The surface our binder covers is a patch of beta strands, with a helix along one side and short loops at its edges. It belongs to the archaeal large ribosomal subunit protein eL33, and the binder is a nanobody. Every structure and binding change we discuss comes from a computer model, with nothing measured.

Here is the target: MFTMRAIVKNFRRGRNRTRSNQLVLDIAKITSARDAYRMIGRKVLITLPAGKKLIGKIISTHGSKGRVRAHFQKGLPGDALGVKAVISD

And here is the starting nanobody: QVQLQESGGGLVQPGGSLRLSCAASGSTIRTAYVGWYRQAPGKQREPVAISLLGGETNYAEPVKGRFTISRDNAQNKVYLQMNSLKPEDTAVYYCWLLQSATLGDSWGQGTQVTVSS

Numbering runs sequentially along each chain, without an antibody scheme. Each step makes one edit to the incumbent, our best design so far.

## Step 1: T102Y

T102Y, in CDR3, is predicted to destabilize the complex. Threonine hydrogen-bonds to target Q73 through its backbone, and tyrosine does the same. The larger ring adds no contact, and the contacts do not explain the loss.

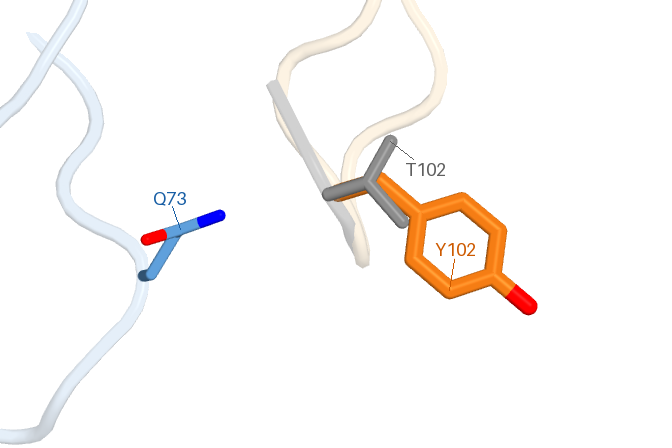
T102Y beside target Q73, with the old side chain gray, the new one orange and the target blue. The close-ups each come from a single predicted structure, whose polar contacts are dashed; the text follows the consensus of the predictions, so the two can differ.

## Step 2: L103S

Next door, L103S brings a large predicted loss. The leucine nestles against target G56, H71, F72 and Q73, whereas with serine the model cannot place the binder reliably. A small polar group probably leaves that space unfilled.

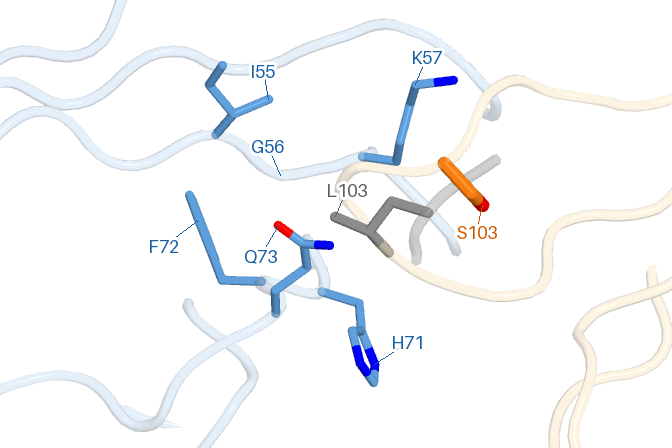
L103S, laid onto the earlier pose, with target I55, G56, K57, H71, F72 and Q73.

## Step 3: Y33K

With Y33K in CDR1, predicted binding is sharply reduced. The tyrosine hydrogen-bonds to target Q22 and H71 while lying against I59 and H71. Lysine gives no dependable binding geometry, plausibly because a flexible, charged chain cannot replace a flat ring with a hydroxyl.

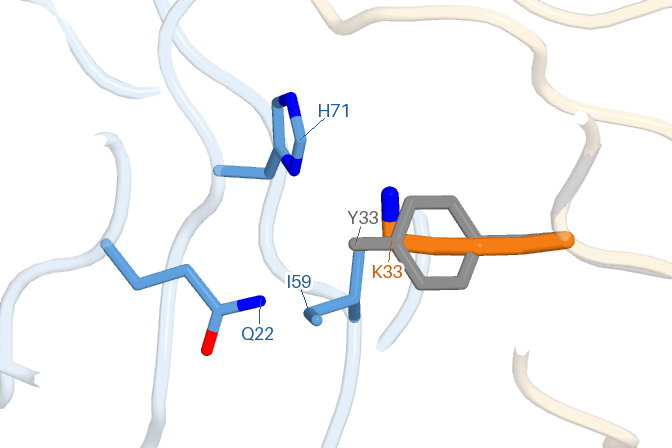
Y33K, laid onto the earlier pose, with target Q22, I59 and H71.

## Step 4: Y59G

Y59G, in CDR2, outperforms in silico and becomes the incumbent. Both tyrosine and glycine only graze target Y37, but the neighboring binder residue, N58, gains a hydrogen bond to it. Removing the ring, or freeing the backbone, may let N58 settle more favorably.

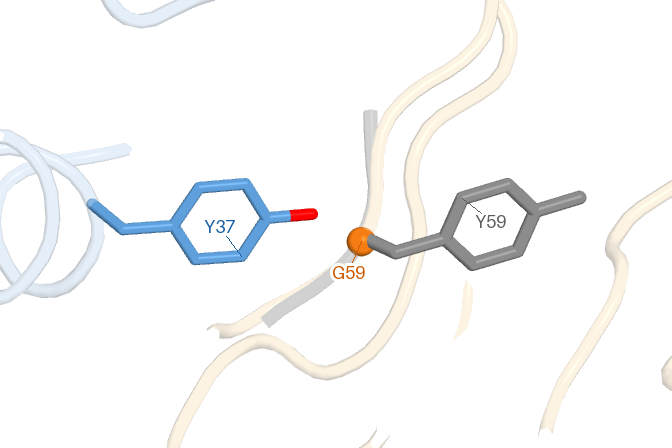
Y59G beside target Y37.

## Step 5: L52I

L52I, also in CDR2, is predicted to destabilize the complex severely. Leucine rests on target I59 and S60, and with isoleucine the binder's placement becomes uncertain. Both are hydrophobic, so shape is the likely issue: isoleucine branches closer to the backbone.

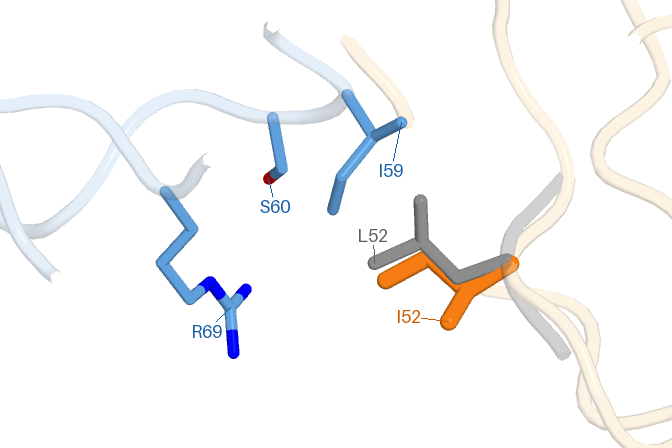
L52I, laid onto the earlier pose, with target I59, S60 and R69.

## Step 6: L52N

L52N gives a predicted loss. Asparagine makes no lasting contact with the target where leucine meets I59 and S60. It branches like leucine, but its polar amide is probably a poor partner for the hydrocarbon of target I59.

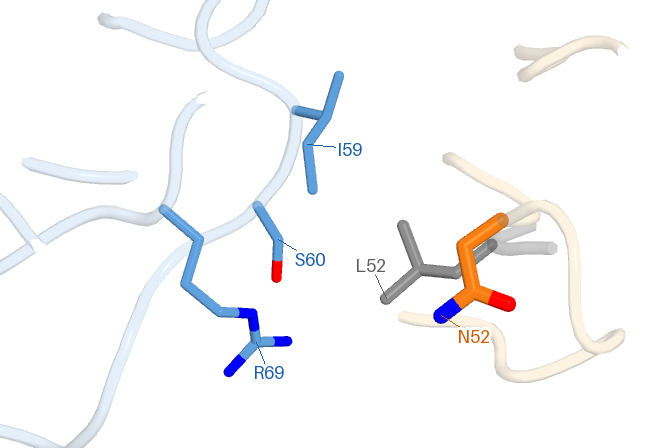
L52N with target I59, S60 and R69.

## Step 7: N58I

The modelled interface deteriorates badly with N58I. This CDR2 asparagine leans against target Y37 and hydrogen-bonds to both Y37 and S60. Isoleucine's side chain cannot form hydrogen bonds, which may be why the model finds no convincing arrangement.

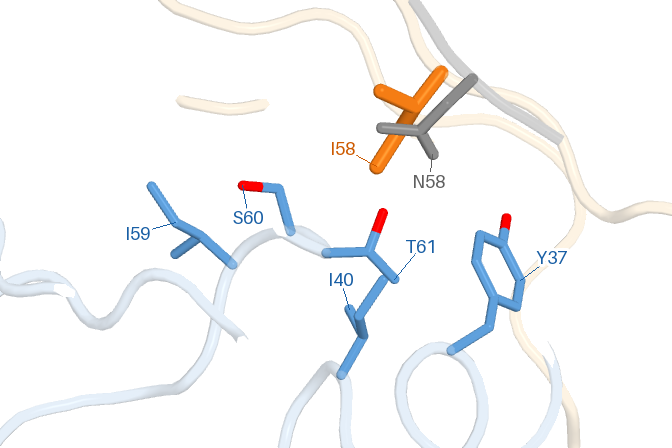
N58I with target Y37, I40, I59, S60 and T61.

## Step 8: Y33F

Y33F underperforms in silico by a wide margin, and the binder's position becomes unreliable. The edit keeps the ring and removes only the hydroxyl. That suggests the hydrogen bonds to target Q22 and H71 are central to what this tyrosine does.

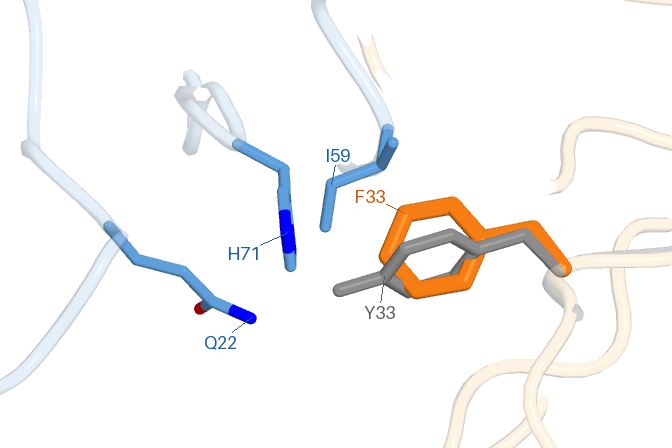
Y33F, laid onto the earlier pose, with target Q22, I59 and H71.

## Step 9: Q99N

Q99N is predicted to stabilize the complex, and we carry it forward alongside Y59G. Neither amide keeps a steady hold on the target, so contacts do not explain the gain. The shorter side chain might influence the shape of CDR3.

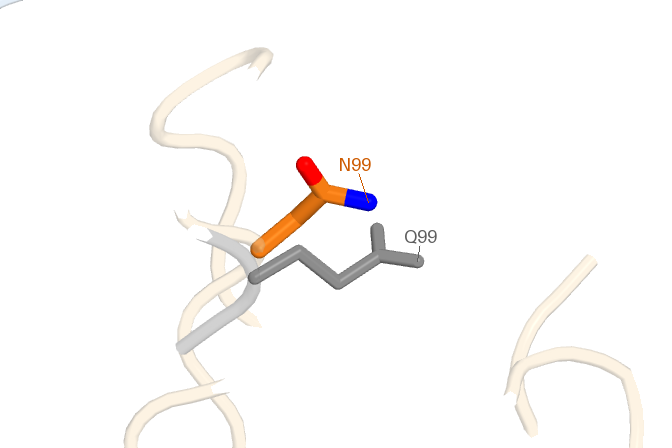
Q99N, with no target residue close enough to be drawn.

## Step 10: Y33R

Y33R produces a large predicted loss, with no trustworthy placement of the binder. Arginine has a flat, hydrogen-bonding tip, but it is longer than tyrosine and charged. It apparently cannot reproduce the fit against target Q22, I59 and H71.

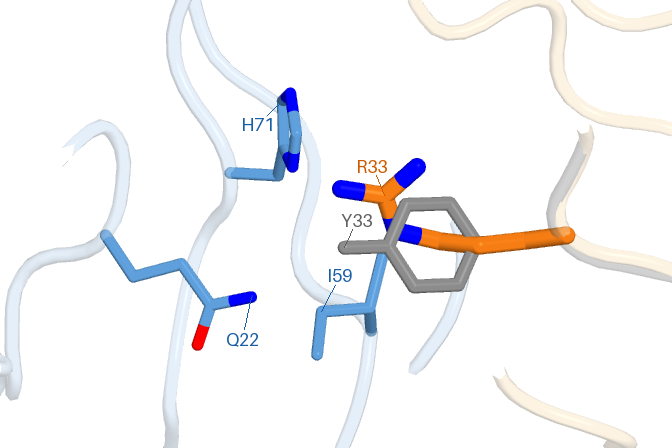
Y33R, laid onto the earlier pose, with target Q22, I59 and H71.

## Step 11: L52I

When L52I is made with Q99N in place, predicted binding is again greatly reduced. Leucine in this incumbent sits against target I59, while isoleucine only brushes I59 and R69. Binder V48 loses its backbone hydrogen bond to target Y37, and N58 gains one. The altered branching seems to shift contacts beyond its own site.

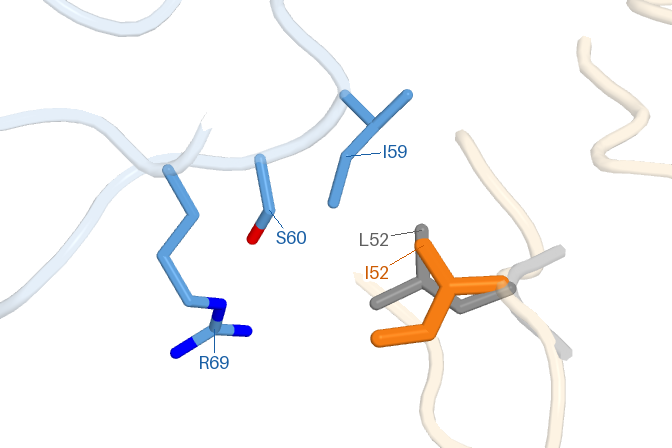
L52I with target I59, S60 and R69.

## Step 12: L52N

On the same incumbent, L52N underperforms in silico. The contact with target I59 disappears, as do the salt bridge from binder E56 to target R69 and the hydrogen bond from binder N58 to target S60. Leucine may therefore help hold the rest of CDR2 against the surface.

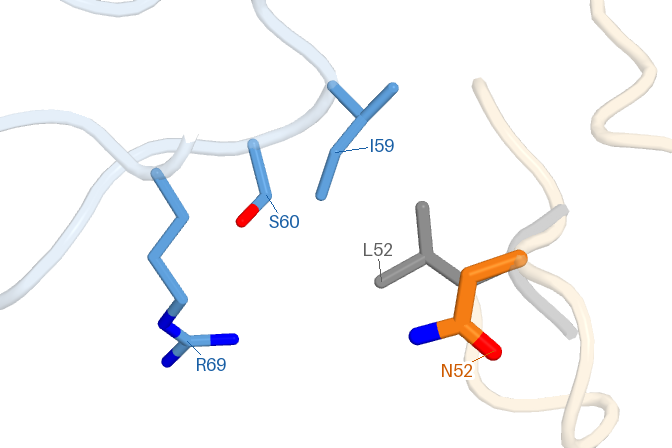
L52N with target I59, S60 and R69.

## Step 13: Y33L

With Y33L, the modelled interface deteriorates markedly. Leucine still touches target I59 but loses the hydrogen bond to Q22 and all contact with H71. Binder L52 also comes away from target I59. As with phenylalanine, hydrophobic bulk alone appears insufficient.

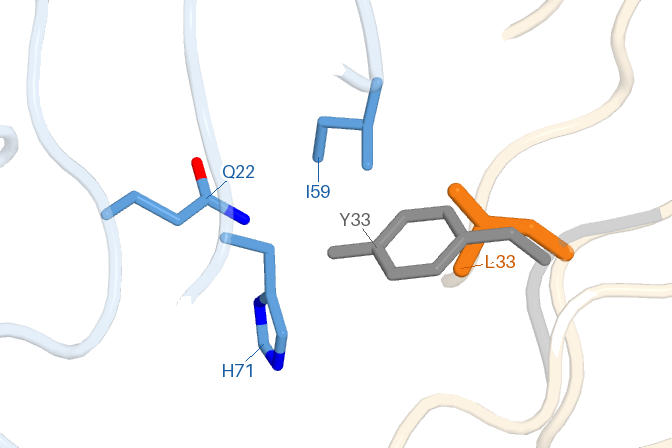
Y33L with target Q22, I59 and H71.

## Step 14: N58L

N58L is predicted to destabilize the complex strongly. Leucine rests against target S60, but the hydrogen bonds to Y37 and S60 are gone, along with the packing against Y37. Binder P47 also loses touch with target I40. Since leucine roughly shares asparagine's shape, this result and N58I point to a need for the polar amide.

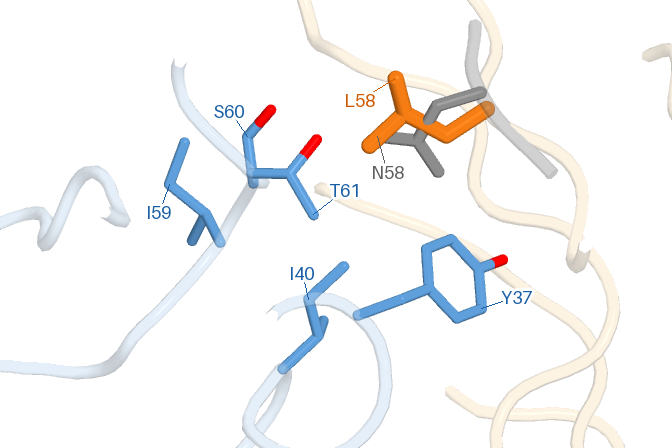
N58L with target Y37, I40, I59, S60 and T61.

## Step 15: L98D

For L98D in CDR3, the predicted loss is large. Leucine lies along target K57, and aspartate leaves the model unsure where the binder sits. An acid beside a lysine may look attractive, but binder D105 already pairs with that charge. Leucine probably serves the lysine's hydrocarbon stem, which aspartate would cover poorly.

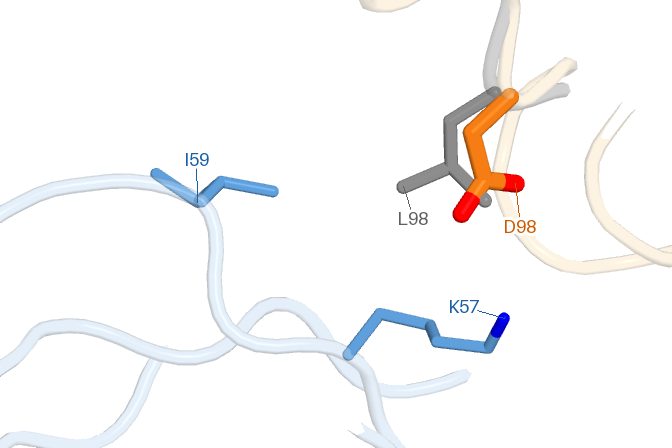
L98D, laid onto the earlier pose, with target K57 and I59.

## Step 16: G59W

Predicted binding is reduced by G59W. Like glycine, tryptophan hardly reaches target Y37. Binder N58 and A60 gain backbone hydrogen bonds to that residue, but N58 loses the bond it acquired with Y59G. That bond may matter more, or this position may simply prefer flexibility to bulk.

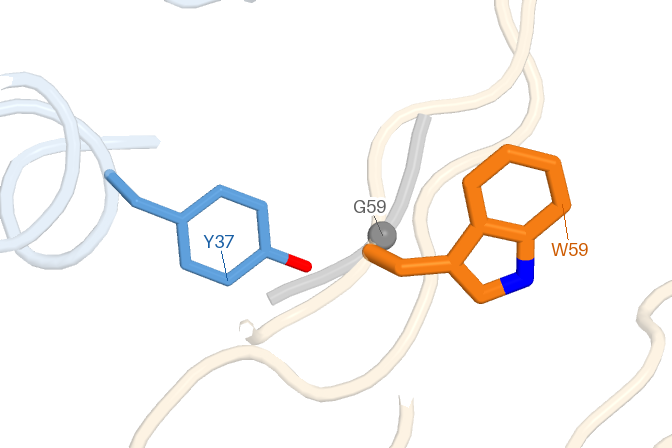
G59W beside target Y37.

## The resulting design

The best design overall is Y59G+Q99N. Its predicted binding is greatly improved over the start, although the modelled interface is only moderately confident.

Its sequence is: QVQLQESGGGLVQPGGSLRLSCAASGSTIRTAYVGWYRQAPGKQREPVAISLLGGETNGAEPVKGRFTISRDNAQNKVYLQMNSLKPEDTAVYYCWLLNSATLGDSWGQGTQVTVSS

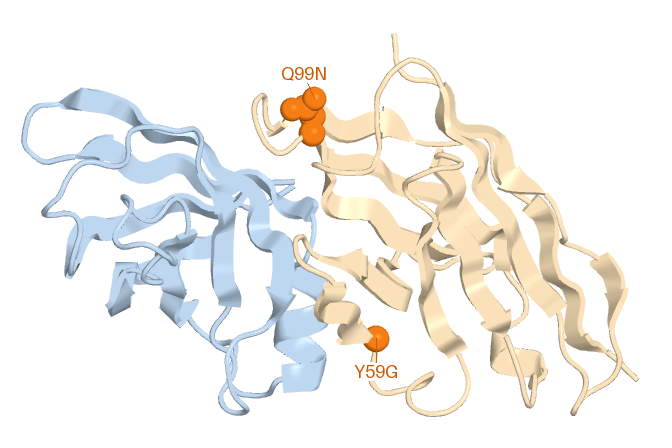
The whole final complex, with the target pale blue, the binder pale orange and the changed side chains as orange spheres.

## What this target wants

On the strands, the predictions favor binder Y33, with its ring against target I59 and H71 and its hydroxyl available to Q22 and H71. They favor leucines at binder positions 52, 98 and 103, meeting target I59, K57 and the patch around F72, respectively. Where helix meets strand, they favor the amide of binder N58, linking target Y37 and S60.

Around these sit contacts that no edit tests directly. Binder E46, E56 and D105 form salt bridges with target R38, R69 and K57, and framework residues cover target Y37 and I40.

Both predicted gains come from smaller residues with little or no target contact, G59 and N99. The predictions argue against large rings at binder positions 59 and 102, polar replacements for the leucines, and hydrophobic replacements for N58. Even edits as conservative as Y33F and L52I carry a heavy predicted cost.